# Minibinder mutants against UPF0102 protein MOP44_06030

Target sequence: MGTRQLTGALLERSLAALDRIARWRKAPELPLHLQTGLAGEDAAFFELRRKGYTVVARRWSAGNISGDMDLIAWQGPMLVFIEVKTRTAHDMSPAESAVDRHKQYVLRRLARAYVRQLPQAEAPPVRFDVMSVYLVPGEKREIVHFENAFGWS

Starting binder: HRRSRDDEEEDRERERVKAALKVYLQLIIIELAYIYRHHDPEHHHENVRHVKKAMEYHRKAMKALLGFKFPDEEILEDLREIGRDLRELARLL

Structure prediction before any mutation:
């Protein structure tokens, strides 16, 4: 097994370990709307991998910042921070896919905290995306990926 | 079922361990992602340093987990496998 293949397997195993740690001590069953959100995040995760992204975090948080980043991934040299929005009906307007200004502020703070941990001397180019996941019963799953939904500054 | 003081202390300790494991694993992933993205020979010596950093974070994660009175066995096995694979990666670099 080559070094890149082993490193990729290590990445996947480490992400899986984080999921197991999060579930350490069985949590109470989540309300339906939170279960739906988790399913949407799973769908977005696999869609990013299908598109060739290297996913490096799910629900990433920093201890001094309230909230978390749904997904973080590399697309080549670009570090991409992804907010996932899960929808169970088509009756929501496209404007409801927008990330409000308070959420944008929180996500930018999370992104800065993540970038500070990188071993690189220079900060990479950064992009903030939104992925809308439609999990409408009886219909094929649909994902709309809005690249560069809002700016770094 | 009223929870005892000992149960509440155990829960707090478990949450502290979970937080530490999360931090160390996220740092391991950061180092691995760097190695994964820079697989060319020019980065060889730098990647040796990055795998050694990942191994240091792994040692800290193991210490945190094994310091807990009742470590989760599946998490412990995950960490052992990661440790074995990190050592193999270090040998290949």
């Amino acid at each position: 097994m080559g070094t890149r293949q082993l490193t990729g397997a290590l990445l996947e195993r480490s992400l899986a370990a984080l999921d197991r740690i999060a579930r350490w001590r069985k949590a109470p069953e989540l309300p339906l709307h939170l279960q739906t959100g988790l399913a949407g995040e799973d769908a977005a995760f696999f869609e990013l991998r299908r598109k060739g992204y290297t996913v490096v975090a799910r629900r990433w948080s920093a201890g001094n910042i309230s909230g978390d980043m749904d997904l973080i991934a590399w697309q080549g040299p670009m570090l991409v921070f992804i907010e996932v929005k899960t929808r169970t009906a088509h009756d929501m307007s496209p404007a409801e896919s927008a990330v409000d200004r308070h959420k944008q502020y929180v996500l930018r703070r999370l992104a800065r905290a993540y970038v500070r941990q990188l071993p690189q001397a220079e900060a990479p180019p950064v992009r903030f995306d939104v992925m809308s996941v439609y999990l409408v019963p009886g219909e094929k799953r649909e994902i709309v990926h809005f690249e560069n939904a809002f700016g770094w500054s | 079922h009223r929870r005892s003081r000992d149960d509440e202390e155990e829960d707090r300790e478990r949450e502290r361990v979970k937080a530490a494991l999360k931090v160390y694993l996220q740092l391991i992933i950061i180092e691995l992602a760097y190695i994964y993205r820079h697989h060319d020979p020019e980065h060889h010596h730098e990647n040796v340093r990055h795998v050694k950093k990942a191994m240091e974070y792994h040692r800290k994660a193991m210490k945190a987990l094994l310091g807990f009175k009742f470590p989760d066995e599946e998490i412990l096995e995950d960490l052992r496998e990661i440790g074995r694979d990190l050592r193999e990666l270090a040998r290949l670099l």

All structures and changes in binding described here are computed, not measured.

## L25Y

Predicted binding for L25Y is about level with the starting binder, which remains the working design. In the binder's first helix, Leu25 lies against the target's Ser14, Ala17 and Leu18. Tyrosine keeps Ser14 and Leu18 but loses Ala17, so the larger ring seems to fit without adding anything.

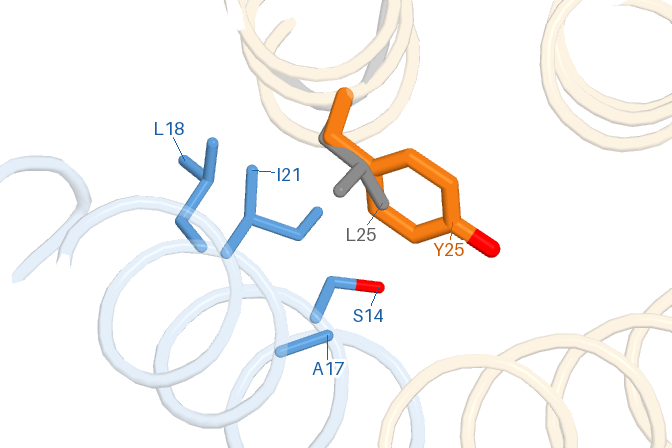
L25Y beside Ser14, Ala17, Leu18 and Ile21, with the old side chain gray, the new one orange and target residues blue. These views use one predicted model apiece and draw its polar contacts as dashes; some don't hold up in repeat predictions, and the text doesn't count them.

## Q26L, I82Y, L89I

These changes leave the binder's predicted hold far looser and are dropped. In the working design, Gln26 touches the target's Leu18 and Trp60, while Ile82 and Leu89 in the third helix share target Leu10. The mutant has no reliable modelled placement, so lost polarity, added bulk and altered branching cannot be separated as causes.

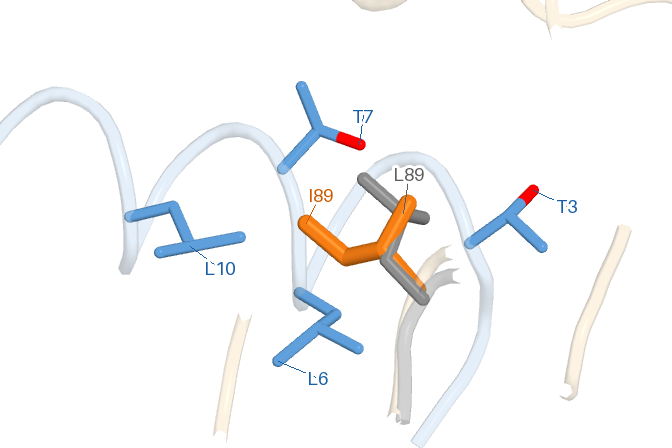
L89I overlaid on the earlier design's pose, near target Thr3, Leu6, Thr7 and Leu10.

## D72V

Taken on its own, D72V appears to strongly disfavor predicted binding and is dropped. Binder Asp72 sits in a loop against the target's Trp24. Valine might seem a suitable partner for that ring, but no convincing complex emerges. Aspartate may help shape the loop, though the contacts do not establish this.

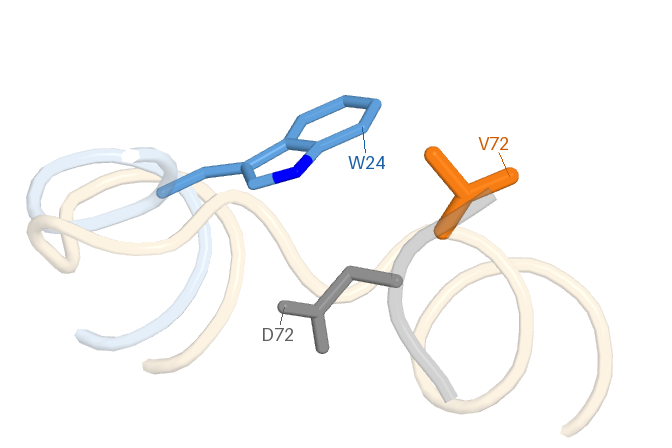
D72V overlaid on the earlier design's pose, beside target Trp24.

## H50Q, D72W, I75T, I82V

This mutant is likely a large setback for predicted binding and is set aside. Binder His50 originally touches the target's Pro119, Asp72 and Ile75 meet Trp24, and Ile82 meets Leu10, Arg13 and Ser14. The mutant's placement is uncertain. Replacing Asp72 again is one suspect, but shrinking both isoleucines also removes nonpolar surface.

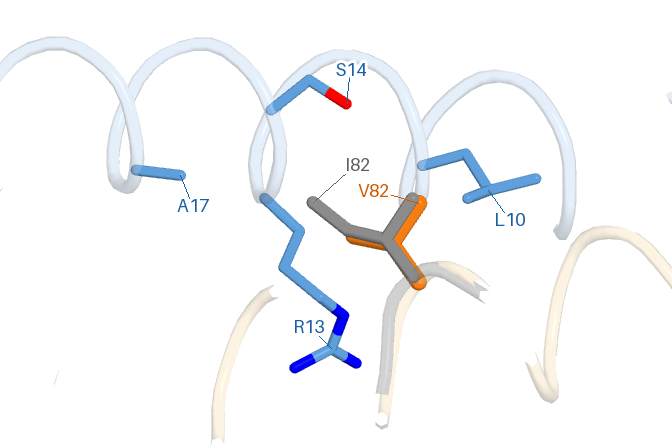
I82V overlaid on the earlier design's pose, near target Leu10, Arg13, Ser14 and Ala17.

## I28D, R37L, F68N, D72G

The binder carrying these changes is predicted to fall far short of the working design, which stays. Beforehand, Ile28 grazes the target's Ser14, Arg37 rests on Trp74 and hydrogen-bonds to Gln120, and Phe68 and Asp72 contact Trp24. With several sites altered and no dependable model of the complex, no single change can be blamed.

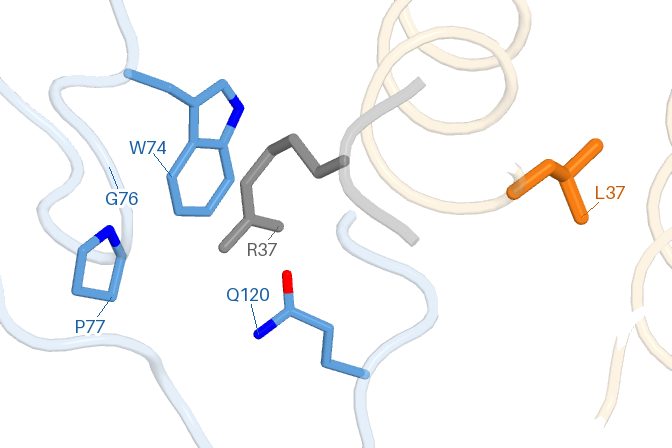
R37L overlaid on the earlier design's pose, near target Trp74, Gly76, Pro77 and Gln120.

## I29L

The modelled interface after I29L is plausibly more stable, and this mutant becomes the working design. Leucine keeps isoleucine's contacts with the target's Leu11, Ser14 and Leu15, while binder Ala33 takes over the contact with Val56. Binder Lys22 and Gln26 gain hydrogen bonds to the target backbone at Arg59 and Ser61, respectively. Moving the side-chain branch away from the backbone may let the first helix settle more closely.

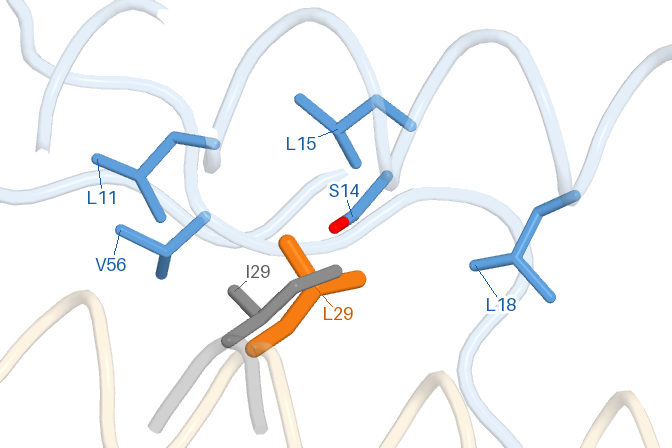
I29L among target Leu11, Ser14, Leu15, Leu18 and Val56.

## K18Y, Y36Q, R37I, D85I

Predicted binding for this mutant is far weaker than for the working design, so it is discarded. Tyr18 loses lysine's hydrogen bonds to the target backbone at Ala22 and Trp24. Gln36 reaches only Thr7, where tyrosine also covered Arg4, Gly8, Leu11 and Thr54. Ile37 still touches Trp74, but Ile85 cannot keep aspartate's salt bridge to Arg13. Any of these changes could contribute.

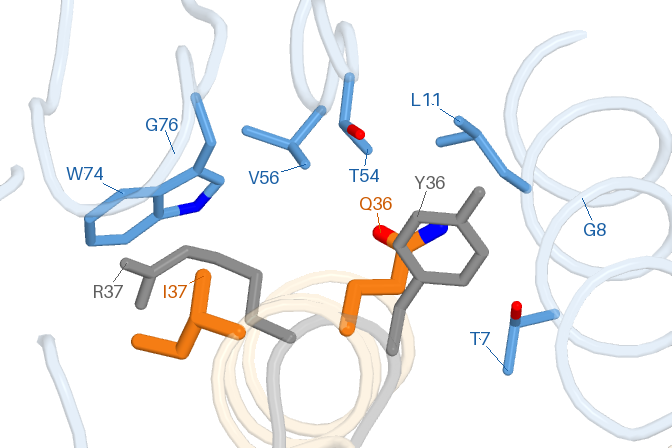
Y36Q and R37I near target Thr7, Gly8, Leu11, Thr54, Val56, Trp74 and Gly76.

## E31D, L65I, I75T

This combination loosens the predicted hold and is not kept. Asp31 loses glutamate's faint contact with the target's Pro119, and Ile65 loses leucine's contact with Trp24. Thr75 still meets Trp24 and hydrogen-bonds to Arg20, but no longer reaches Ile21. Binder Phe70 and Pro71 gain contact with Trp24, apparently without making up for the lost packing.

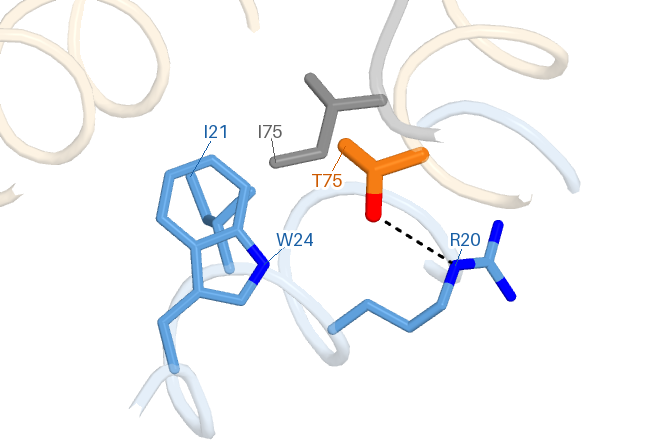
I75T beside target Arg20, Ile21 and Trp24.

## I30W, L32R, Y34F, I35T

Together, these changes appear to strongly disfavor predicted binding and are dropped. In the working design's first helix, Ile30 meets the target's Tyr114, Gln117 and Leu118, Leu32 meets Thr7, Leu10 and Leu11, Tyr34 meets Pro119, and Ile35 meets Thr7. The mutant cannot be placed with confidence. Burying arginine among leucines or crowding in tryptophan could be costly, but neither is tested alone.

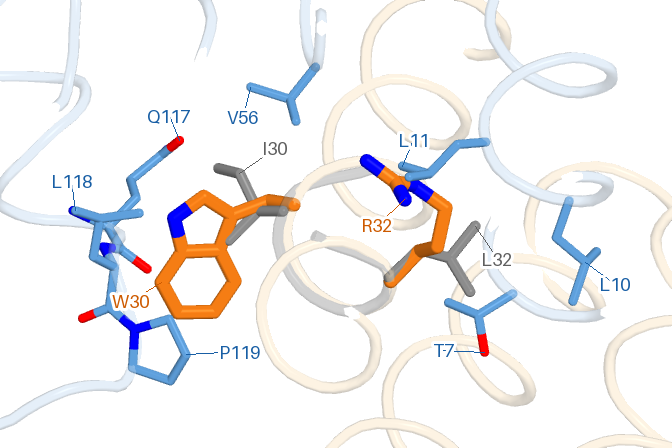
L32R and I30W overlaid on the earlier design's pose, near target Thr7, Leu10, Leu11, Val56, Gln117, Leu118 and Pro119.

## R14V

R14V is likely a major setback for predicted binding, and arginine stays. Binder Arg14 lies along the target's Trp24 and Arg25. Valine removes the like-charge pairing with Arg25 but loses Trp24, and binder Gln26 loses its bond to the Ser61 backbone. Arginine's reach across the aromatic ring seems to outweigh any repulsion.

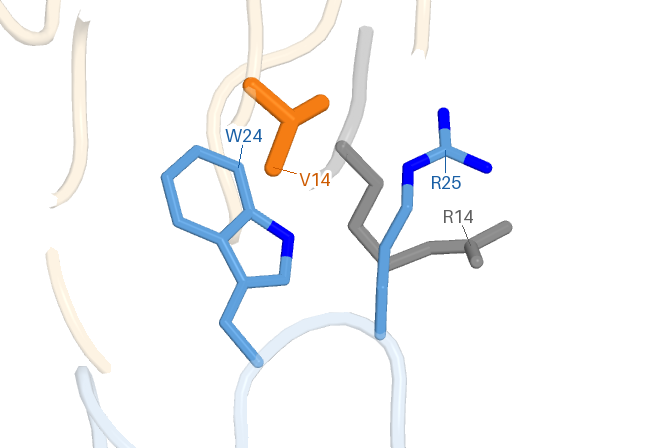
R14V beside target Trp24 and Arg25.

## L27K, Y36D, H39D

The binder with these changes is predicted to outperform the working design and replaces it. Lys27, like leucine, only brushes the target's Gln117. Asp36 keeps just Leu11 from tyrosine's broad footprint. In the following loop, Asp39 retains histidine's contact with target Arg4, adding a salt bridge to it and a hydrogen bond to Thr3. That charge pairing is a plausible source of the gain, though it is not isolated.

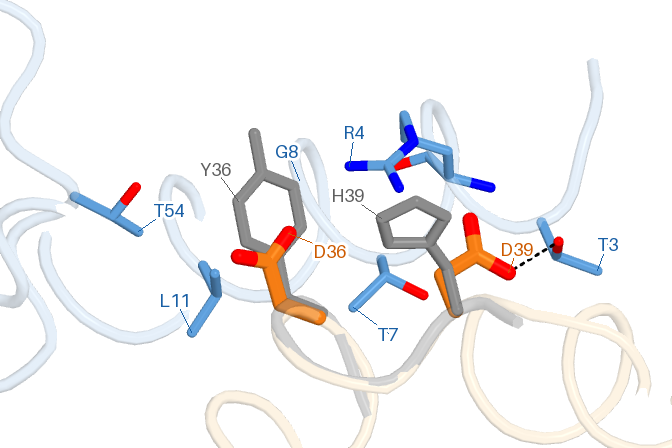
Y36D and H39D near target Thr3, Arg4, Thr7, Gly8, Leu11 and Thr54.

## R37L

After R37L the modelled interface is plausibly far less stable, so the change is dropped. Leucine still touches the target's Trp74 but cannot make arginine's hydrogen bond to the Gly76 backbone. Binder Lys22 and Gln26 also lose their bonds to the target backbone. A long, polar side chain may help seat the whole helix, consistent with the earlier mutants carrying leucine or isoleucine here.

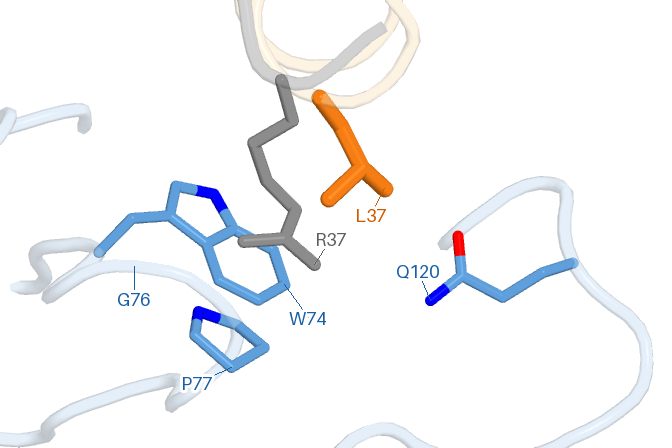
R37L near target Trp74, Gly76, Pro77 and Gln120.

## Y34F, D78E, E88R

Predicted binding for this mutant is about equal to that of the working design, which is retained. Phe34 keeps the contact with the target's Pro119, suggesting that tyrosine's hydroxyl is dispensable, and Arg88 touches Leu6 as glutamate did. The longer Glu78 forms salt bridges with both Arg13 and Arg20, whereas aspartate pairs only with Arg20, but it loses Ala17. The extra bridge brings no evident net gain.

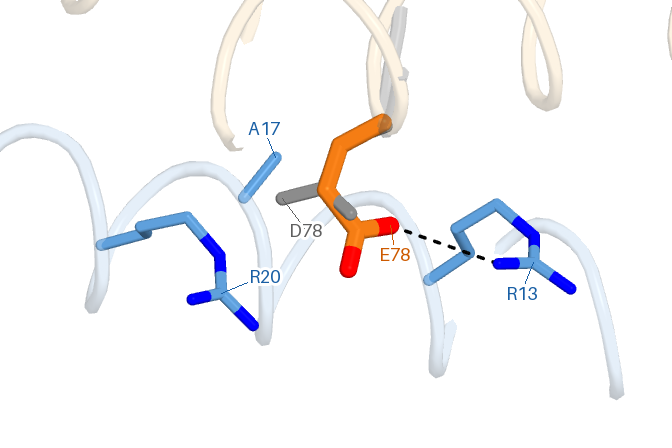
D78E near target Arg13, Ala17 and Arg20.

## D6S

D6S leaves the predicted hold essentially as it was and is not adopted. Neither residue makes lasting contact with the target from this spot near the binder's N-terminus. A salt bridge appears between binder Glu81 and target Arg13, with no clear effect.

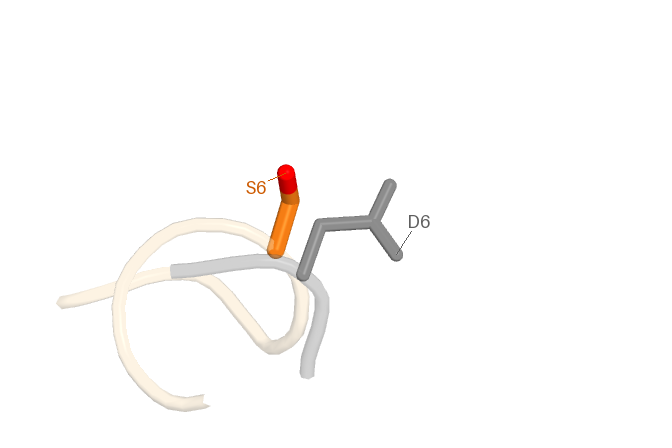
D6S, with no target residue close enough to draw.

## E8D

By itself, E8D appears neutral for predicted binding, and the working design stands. The change shortens an acidic side chain early in the first helix, where neither version steadily engages the target.

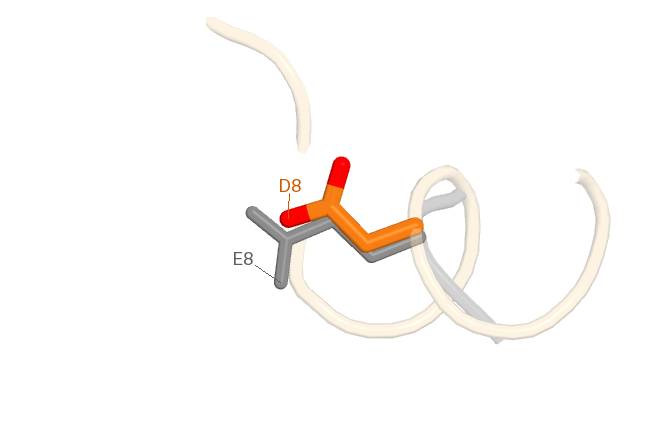
E8D, with no target residue near enough to show.

## F68D, I82L, L92I

This mutant is likely a wash for predicted binding and is not carried forward. Asp68 still touches the target's Trp24, so a ring seems unnecessary at that loop position. Leu82 keeps Arg13 and trades Ser14 for Leu10, while Ile92 only skims the target's N-terminus, where leucine rested on Thr3. Small gains and losses may cancel.

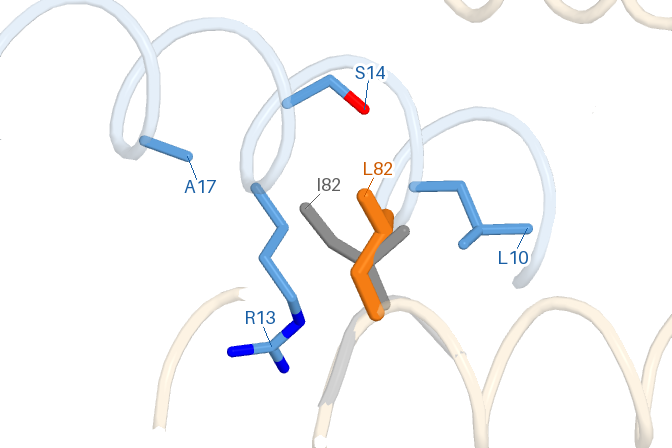
I82L near target Leu10, Arg13, Ser14 and Ala17.

## A19K, D36Y, E42H, F70N

The binder carrying these changes is predicted to bind better and becomes the working design. Positions 19 and 42 have no steady target contact before or after, and Asn70 grazes the target's Trp24 as phenylalanine did. Restored Tyr36 extends beyond Leu11 to Arg4, Thr7, Gly8 and Thr54, and its backbone hydrogen-bonds to Arg4. The ring is the likeliest contributor, suggesting that the earlier gain came despite Y36D, but neither mutant isolates this position.

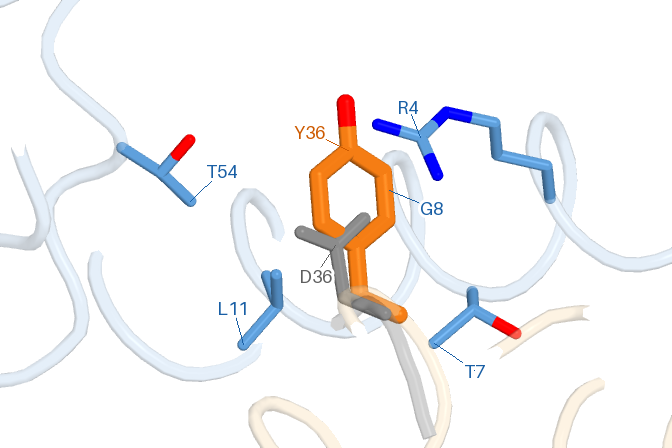
D36Y among target Arg4, Thr7, Gly8, Leu11 and Thr54.

## Resulting design

The best design overall carries A19K, L27K, I29L, H39D, E42H and F70N, and is predicted to bind far better than the starting binder.

Final sequence: HRRSRDDEEEDRERERVKKALKVYLQKILIELAYIYRHDDPHHHHENVRHVKKAMEYHRKAMKALLGFKNPDEEILEDLREIGRDLRELARLL

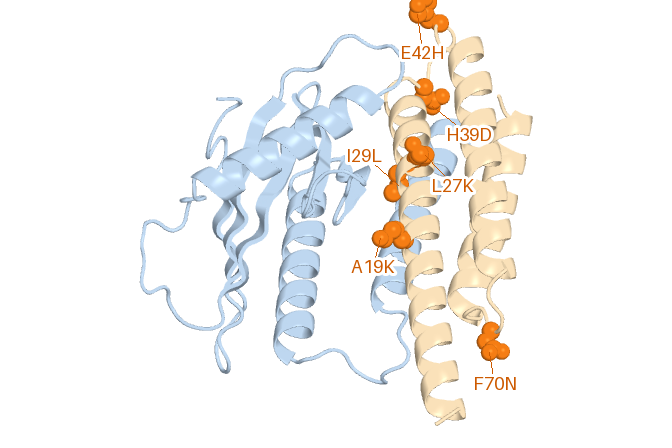
The final complex, with the target pale blue, the binder pale orange and side chains that differ from the start as orange spheres.

## What the target wants

The predictions favor nonpolar side chains at binder positions 25, 29 and 32, against the target helix spanning Thr7 to Leu18. Leucine at 29 is the only improvement traced to a single change. Tyr36 beside an acidic Asp39 appears to suit the region around target Arg4, although both are supported only by combined changes.

Around target Trp24, the models favor keeping binder Arg14 and Asp72, and probably Lys18, Leu65 and Ile75. Binder Arg37 is preferred at target Trp74, while Lys22 and Gln26 supply hydrogen bonds to the Arg59 to Ser61 loop. The binder's third helix sets acidic residues 74, 78, 81 and 85 against target Arg20 and Arg13, with Leu86 and Leu89 covering Leu10.

The clearest thing to avoid is swapping Arg14, Arg37 or Asp72 for an aliphatic residue: each such single change is predicted to weaken binding sharply, even though the original lies against a tryptophan. Extra bulk at 25 and the changes at 6 and 8 offer no predicted benefit.